# Substitutions in a nanobody against a Deinococcus cupin protein

The target was a cupin domain-containing protein from Deinococcus.

Target sequence: MSIKTELSPVHLLELAAQASELPWQHVASHGADHRVRLSVTHGAGVWHHHPNTSETFVVLEGTLHLEFEAGPAVTLKAGDLLCVPQGVVHRSRSEERCVSLSVETLAPEVVLEPHLETHLEDNI

Starting nanobody, numbered sequentially along the chain: EVQLQASGGGLVQAGGSLRLSCAASGRTFRTAVIAWFRQAPGKEREFVTAIGWYEQETSYTDSVKGRFTISRDNAKNTVYLEMNSLKPEDTAVYYCATSRRYNINGASQPERYEYWGQGTQVTVSS

Modelled complex:
């Protein structure tokens, strides 16, 4: 008896449409050494970095702004990709609903940078 | 300085339910993870469950899966632990802990947590 592997696509935009409350995240796929995380967001994320992985952003719908502690913000439209290197402090922001992927290691570590948050942004 | 306050413990009969709360005091805090640990008399402190802030991932120890649910209310800076179908072996002091650093593979390791709350006693009678 042999074990047969069946492969099926993940329908990312159909999954994203299931998001009822934002922000919404779902690990859509696991590889041997990486995962693909689907996000649906509206508004600003928090300042943070990942000491053990880069994070490659791919925008599927809408517009994502990536802000950095050092350097200018980068705007990603649908179809755009940007790799944020390991250890780079950043946050995301979208004025409207945005659907994006993050490609990252299997168990990413998240380190928050609360000193970069303003008073109004400290989870008010 | 961040202080965590665990509350909601008490005495309940087996099969009953309780909801624990973990709230931050002081200035607004940010955390990447909040976890519940418990310690029964004469035993080591053990991991119960954790919830991540940014990715909203949850993790549960096997003995509580399906019975306990962790949730987060960001508007109140509070994490809840809903405990259902309680058993006498759930009797323990329950502690909440938090860290600005989160990795799902390390969520069960108490050494990873920067701040610990005072415990709340949960007693489940037969």
């Amino acid at each position: 008896m042999s074990i047969k592997t069946e492969l099926s696509p993940v329908h990312l935009l159909e999954l994203a449409a299931q998001a009822s409350e934002l922000p919404w995240q779902h690990v859509a796929s696991h590889g041997a050494d990486h995962r693909v995380r689907l996000s649906v967001t509206h508004g600003a994320g928090v300042w943070h970095h990942h000491p053990n992985t880069s994070e490659t952003f791919v925008v599927l719908e809408g517009t994502l702004h990536l802000e950095f502690e050092a350097g200018p913000a980068v705007t990603l439209k649908a179809g755009d990709l940007l790799c944020v290197p390991q250890g780079v402090v950043h946050r995301s922001r979208s004025e409207e609903r945005c659907v994006s992927l993050s490609v990252e290691t299997l168990a990413p570590e998240v380190v928050l940078e609360p000193h970069l948050e303003t008073h109004l942004e400290d989870n008010i | 300085e961040v202080q965590l306050q665990a509350s909601g413990g008490g005495l309940v009969q087996a099969g009953g339910s309780l909801r624990l709360s973990c709230a931050a005091s002081g200035r607004t805090f940010r955390t990447a993870v909040i976890a519940w640990f418990r310690q029964a008399p004469g035993k080591e402190r053990e991991f119960v469950t954790a919830i991540g802030w940014y990715e909203q991932e949850t993790s549960y120890t096997d003995s509580v899966k399906g019975r306990f649910t962790i949730s987060r209310d960001n508007a109140k800076n509070t994490v809840y632990l809903e405990m259902n179908s309680l058993k006498p072996e759930d009797t323990a002091v329950y502690y909440c802990a938090t860290s600005r650093r989160y990795n799902i593979n390390g969520a069960s390791q108490p050494e990873r947590y920067e701040y610990w709350g005072q415990g709340t006693q949960v007693t489940v009678s037969s």

All structures and binding outcomes here are computational predictions, not assay results.

## Round 1: Asn103Asp

Relative to the incumbent, the starting nanobody, Asn103Asp seemed in the model to strongly disfavor complex formation. Asn103, in CDR3, had hydrogen-bonded to the backbone of target Ala107 and packed against target Glu109. The variant could not be placed reliably. Aspartate lacks the amide hydrogen-bond donor and may also have been repelled by Glu109.

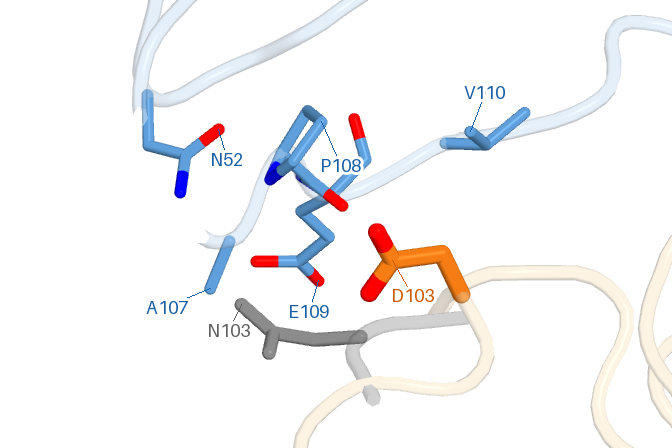
Asn103Asp overlaid on the earlier pose near target Ala107 and Glu109, with the old side chain gray, the new one orange and target residues blue. Only one of the repeated predictions is pictured each time, with dashes for its possible hydrogen bonds; the text goes by what most predictions agree on, which may be fewer bonds.

## Round 2: Tyr54Gln

Predicted affinity for Tyr54Gln was severely compromised. Tyr54, in CDR2, had only grazed target Gln25, yet the variant had no dependable binding position. So faint a contact does not explain the loss.

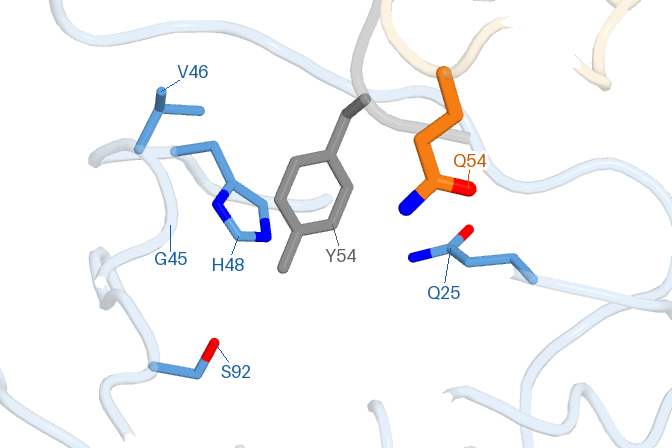
Tyr54Gln overlaid on the earlier pose near target Gln25 and Val46.

## Round 3: Asn103Ile

The Asn103Ile variant was expected to bind far more weakly than the incumbent. No convincing complex emerged. Isoleucine is uncharged, so repulsion could not account for both failures here; the shared loss of the amide, and presumably its bond to target Ala107, could.

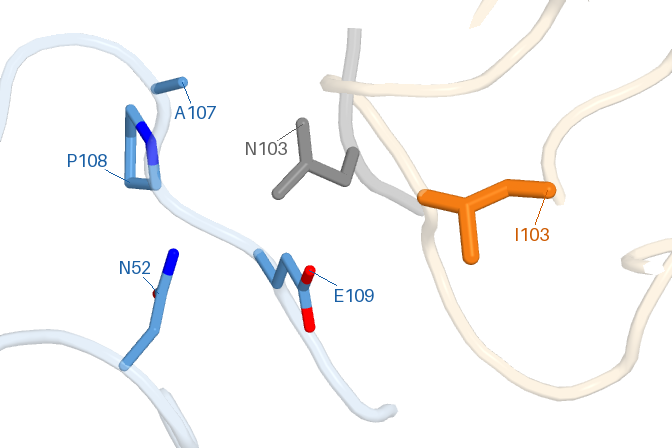
Asn103Ile beside target Ala107, Pro108 and Glu109.

## Round 4: Tyr102Ile

With Tyr102Ile, the modelled interaction was heavily disfavored. Tyr102, in CDR3, had formed a backbone-to-backbone hydrogen bond with target Val110, and the variant's placement was uncertain. Isoleucine could in principle make the same bond, so the ring may have helped hold the loop in shape.

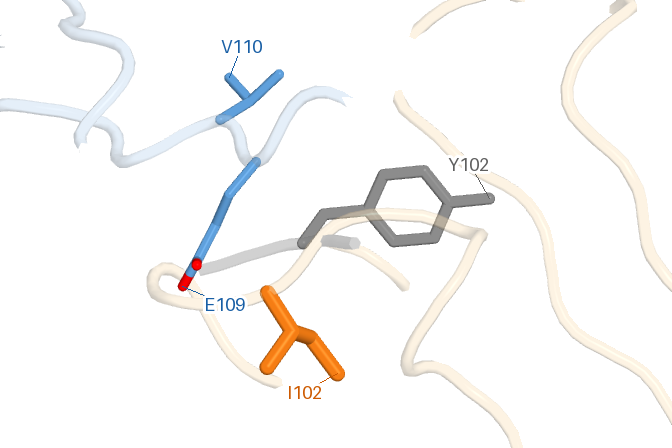
Tyr102Ile overlaid on the earlier pose near target Glu109 and Val110.

## Round 5: Arg100Gly and Tyr102Arg

Together, Arg100Gly and Tyr102Arg seemed in the prediction to strongly hinder complex formation. Arg100, also in CDR3, had paired its backbone with that of target Leu112 and rested against target Pro114. The variant found no reliable fit. Glycine may have loosened the loop, but the tyrosine was lost too, so neither substitution could be blamed alone.

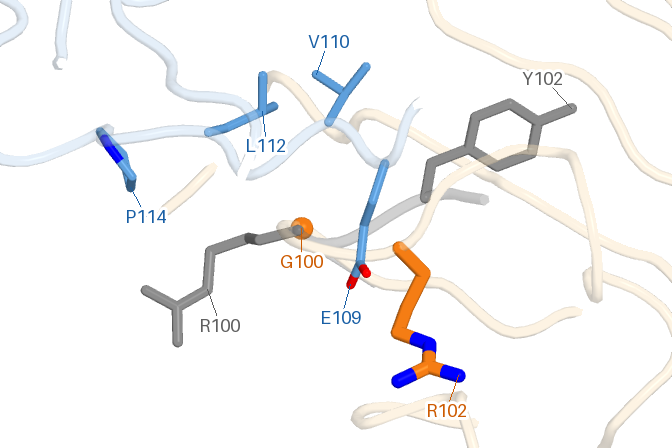
Arg100Gly and Tyr102Arg overlaid on the earlier pose near target Val110, Leu112 and Pro114.

## Round 6: Phe29His and Ile104Phe

Computed affinity for Phe29His with Ile104Phe was reduced. In CDR1, Phe29 had brushed target Asn123, whereas His29 lay against target Pro114. In CDR3, Ile104 had skimmed target Ala107, while Phe104 kept no stable contact. Binder Thr28 also lost its packing against target Asp122. These losses may have outweighed the new contact, though the substitutions' effects could not be separated.

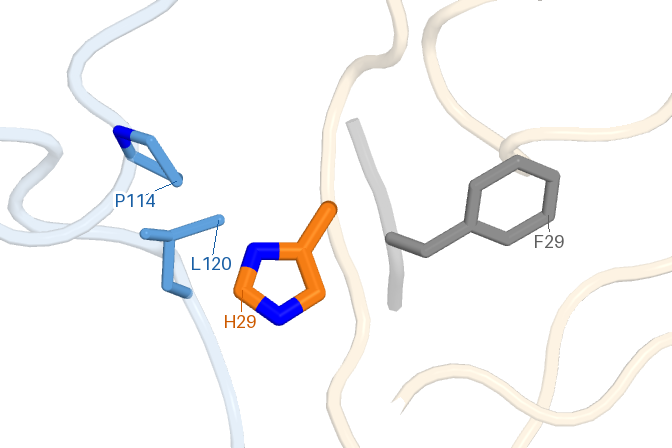
Phe29His beside target Pro114 and Leu120.

## Round 7: Asn103Leu

The Asn103Leu variant was predicted to bind much more weakly than the incumbent. Again, no trustworthy complex formed. Leucine resembles asparagine in shape but cannot hydrogen-bond through its side chain, reinforcing the inference that target Ala107 needed a donor here.

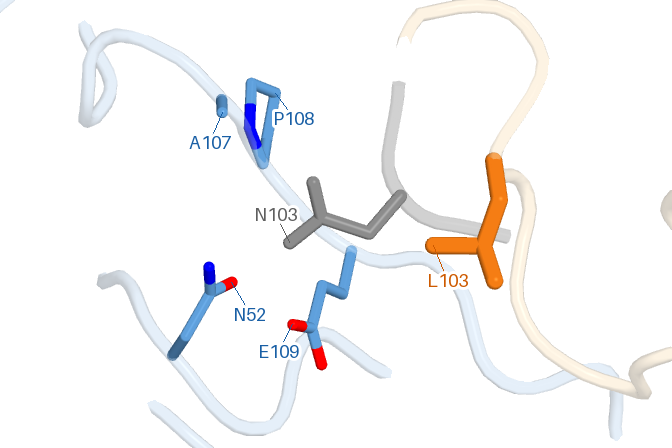
Asn103Leu beside target Asn52, Ala107 and Glu109.

## Round 8: Tyr102Glu

Under Tyr102Glu, the computed interaction was sharply disfavored. The backbone bond to target Val110 gave way to an uncertain placement. A negative charge near target Glu109 might be unwelcome, but neutral isoleucine had also failed, making loss of the tyrosine the simpler explanation.

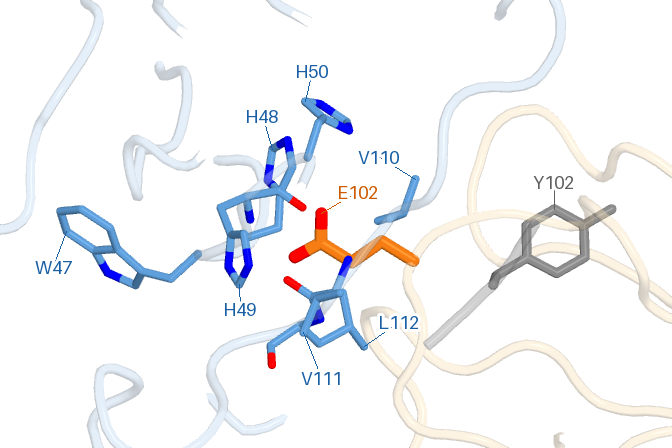
Tyr102Glu overlaid on the earlier pose near target Trp47, His49 and Val110.

## Round 9: Phe29Ser and Gln56Asp

Relative to the incumbent, Phe29Ser with Gln56Asp seemed in the model to favor complex formation. Where Phe29 had merely brushed target Asn123, Ser29 packed against target Glu117 and hydrogen-bonded to target Asp122, including through the backbone. In CDR2, Gln56 had grazed target Pro23, while Asp56 made no lasting contact.

Binder Arg30 moved from target Val46 to Pro114, binder Tyr54 settled against target Leu112, and binder Thr28 left target Asp122. A small hydroxyl plausibly suited this acidic stretch, but this round could not divide the credit. Both substitutions were carried forward.

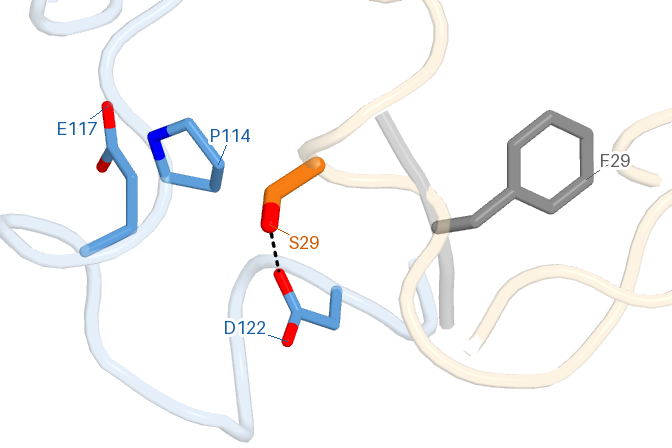
Phe29Ser near target Pro114, Glu117 and Asp122, with the old binder overlaid on the new pose.

## Round 10: Ala32Pro

Predicted affinity for Ala32Pro was compromised. Ala32, in CDR1, had packed against target Leu112; proline reached target Val110 as well, but the binder shifted. Binder Tyr54 traded target Val46 and Leu112 for Gln25, and binder Arg30 lost target Pro114, although binder Arg101 gained packing against target Glu109. The larger residue probably displaced a better arrangement.

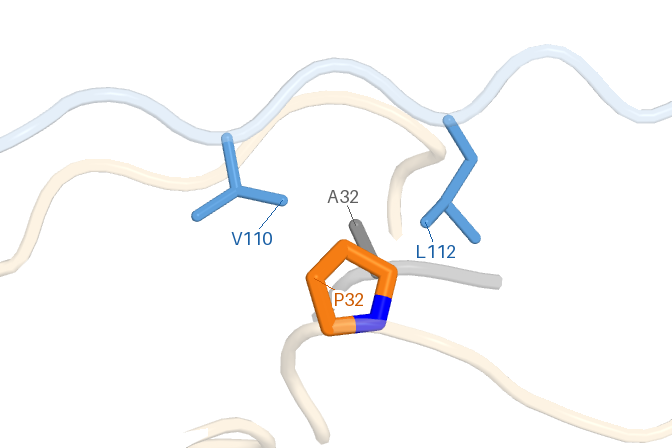
Ala32Pro beside target Val110 and Leu112.

## Round 11: Thr31Ile

The Thr31Ile variant was expected to bind more strongly than the incumbent. Both side chains at this CDR1 position made only glancing contact with target Leu112, so the contacts did not explain the gain. A nonpolar neighbor may have suited the leucine better than a hydroxyl. Ile31 joined the incumbent.

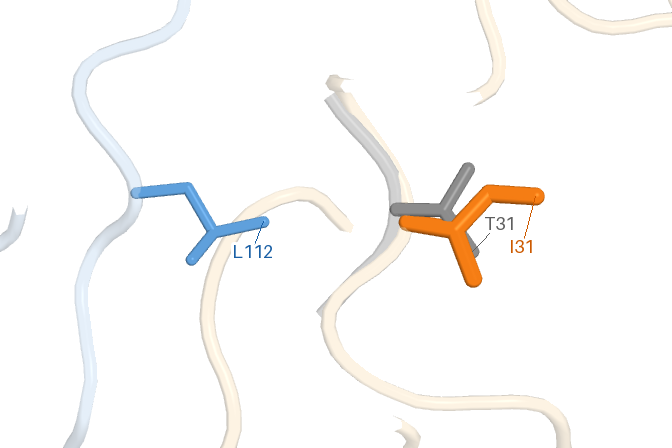
Thr31Ile beside target Leu112.

## Round 12: Ser29Phe

With Ser29Phe, the modelled interaction was disfavored. The restored phenylalanine packed against target Pro114 and Glu117 but gave up serine's hydrogen bond to target Asp122. This reversal isolated position 29 and supported a contribution from serine in round 9, probably through polar contact.

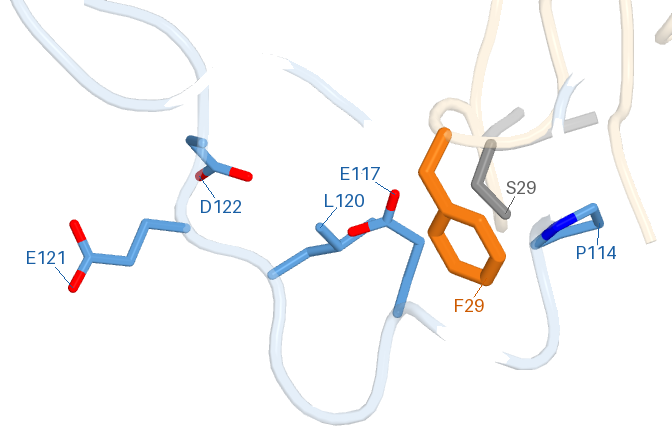
Ser29Phe beside target Pro114, Glu117 and Asp122.

## Round 13: Arg27Ile

Relative to the incumbent, Arg27Ile seemed to leave predicted complex formation about the same. Arg27, in CDR1, had formed a salt bridge with target Asp122, whereas isoleucine made no persistent contact. The bridge apparently added little, as is common for charge pairs exposed to water. Arg27 stayed.

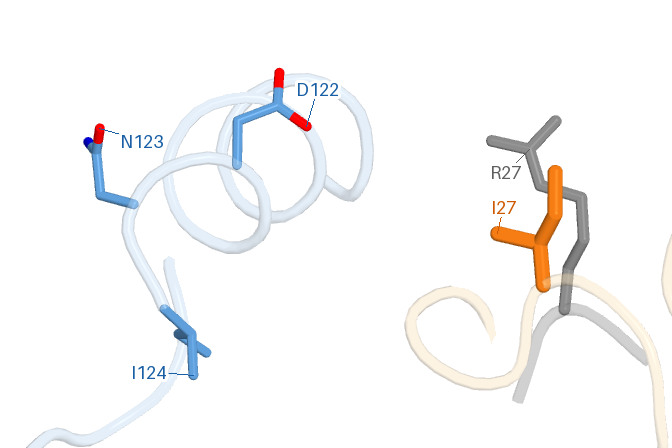
Arg27Ile near target Asp122, Asn123 and Ile124.

## Round 14: Ile31Val

Computed affinity for Ile31Val was essentially unaltered. Valine, like isoleucine, just brushed target Leu112. Nonpolar character therefore seemed to matter more than exact length, since valine matches the original threonine in shape but lacks its hydroxyl. The incumbent kept Ile31.

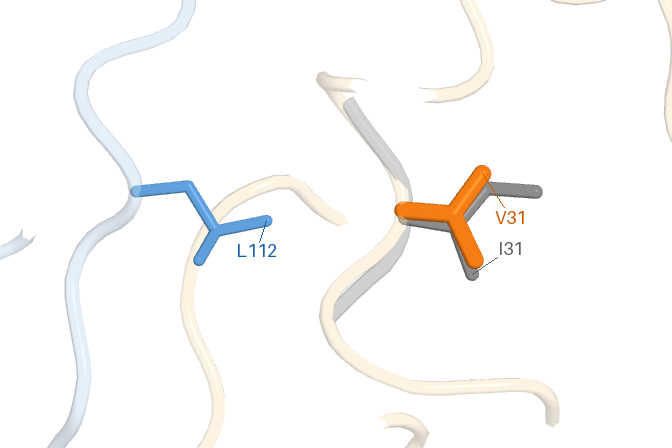
Ile31Val beside target Leu112.

## Round 15: Tyr102Leu

The Tyr102Leu variant was predicted to bind far more weakly than the incumbent. It could not be positioned with any certainty. Leucine is hydrophobic and lacks isoleucine's branching next to the backbone, yet it failed too. Tyrosine's ring or hydroxyl apparently mattered in a way the backbone bond to target Val110 did not reveal.

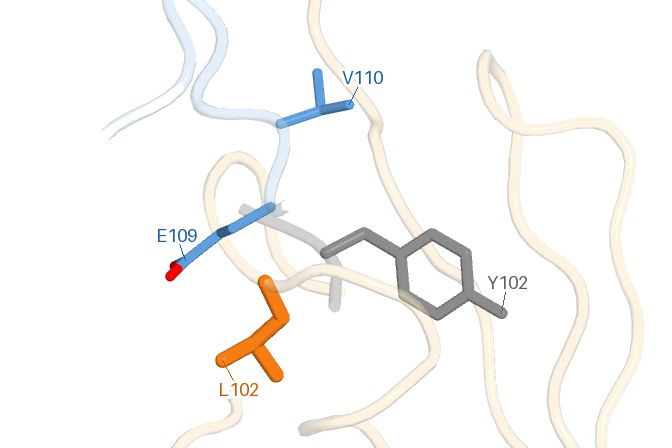
Tyr102Leu overlaid on the earlier pose near target Glu109 and Val110.

## Round 16: Gly52Asn

Under Gly52Asn, the modelled interaction was favored. Neither residue at this CDR2 position held a contact with the target, so any explanation is indirect. Asparagine may have steadied the loop carrying binder Tyr54. Asn52 was carried forward.

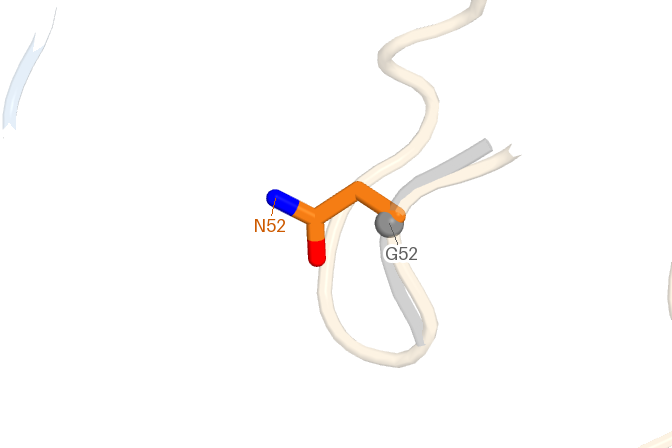
Gly52Asn, with no target residue close enough to be drawn.

## Round 17: Ala32Val

Relative to the incumbent, Ala32Val seemed in the model to strongly disfavor complex formation. Alanine had sat snugly against target Leu112, but the valine variant had no credible placement. Taken with proline, this suggested little room beyond a methyl group.

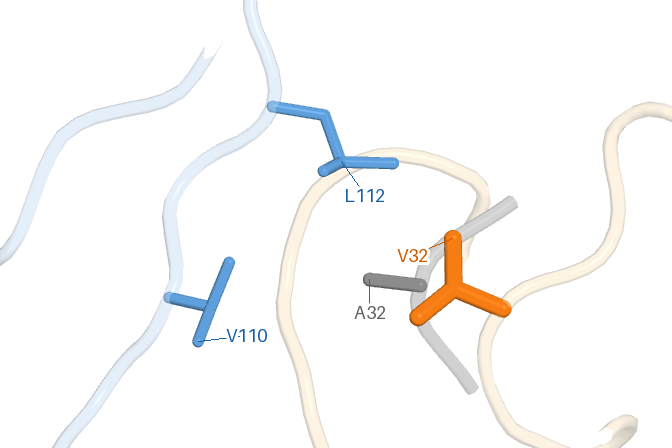
Ala32Val beside target Val110 and Leu112.

## The final design and what the predictions favor

The best design came from round 16 and carried Phe29Ser, Thr31Ile, Gly52Asn and Gln56Asp. It was predicted to bind far better than the start, with a confidently modelled interface.

Final sequence: EVQLQASGGGLVQAGGSLRLSCAASGRTSRIAVIAWFRQAPGKEREFVTAINWYEDETSYTDSVKGRFTISRDNAKNTVYLEMNSLKPEDTAVYYCATSRRYNINGASQPERYEYWGQGTQVTVSS

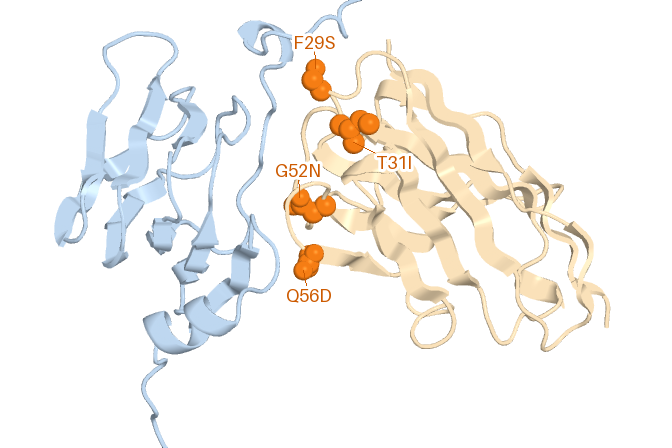
The final complex, with the target pale blue, the binder pale orange and side chains that differ from the start as orange spheres.

The predictions favored a CDR3 running along the target loop from Ala107 to Leu112. Binder Arg100 and Tyr102 paired their backbones with target Leu112 and Val110, respectively. Binder Arg101 formed a salt bridge with target Glu109 and packed against Val111, while binder Asn103 bonded to the backbone of target Ala107. Tyrosine at 102 and the amide at 103 appeared especially hard to replace.

Around target Leu112, the models preferred a small Ala32, a nonpolar isoleucine or valine at 31, and an aromatic Tyr54, which also covered target Val46. Binder Arg30 rested on target Pro114, and binder Glu55 formed a salt bridge with target Arg35, a role Glu57 had played at the start. Serine was preferred to phenylalanine at 29, although its bond to target Asp122 was not among the final design's main contacts. Asn52 helped without touching the target, and Asp56 was never tested alone.

The predictions argued against aliphatic or acidic replacements at binder positions 102 and 103, added bulk at 32, and glutamine at 54.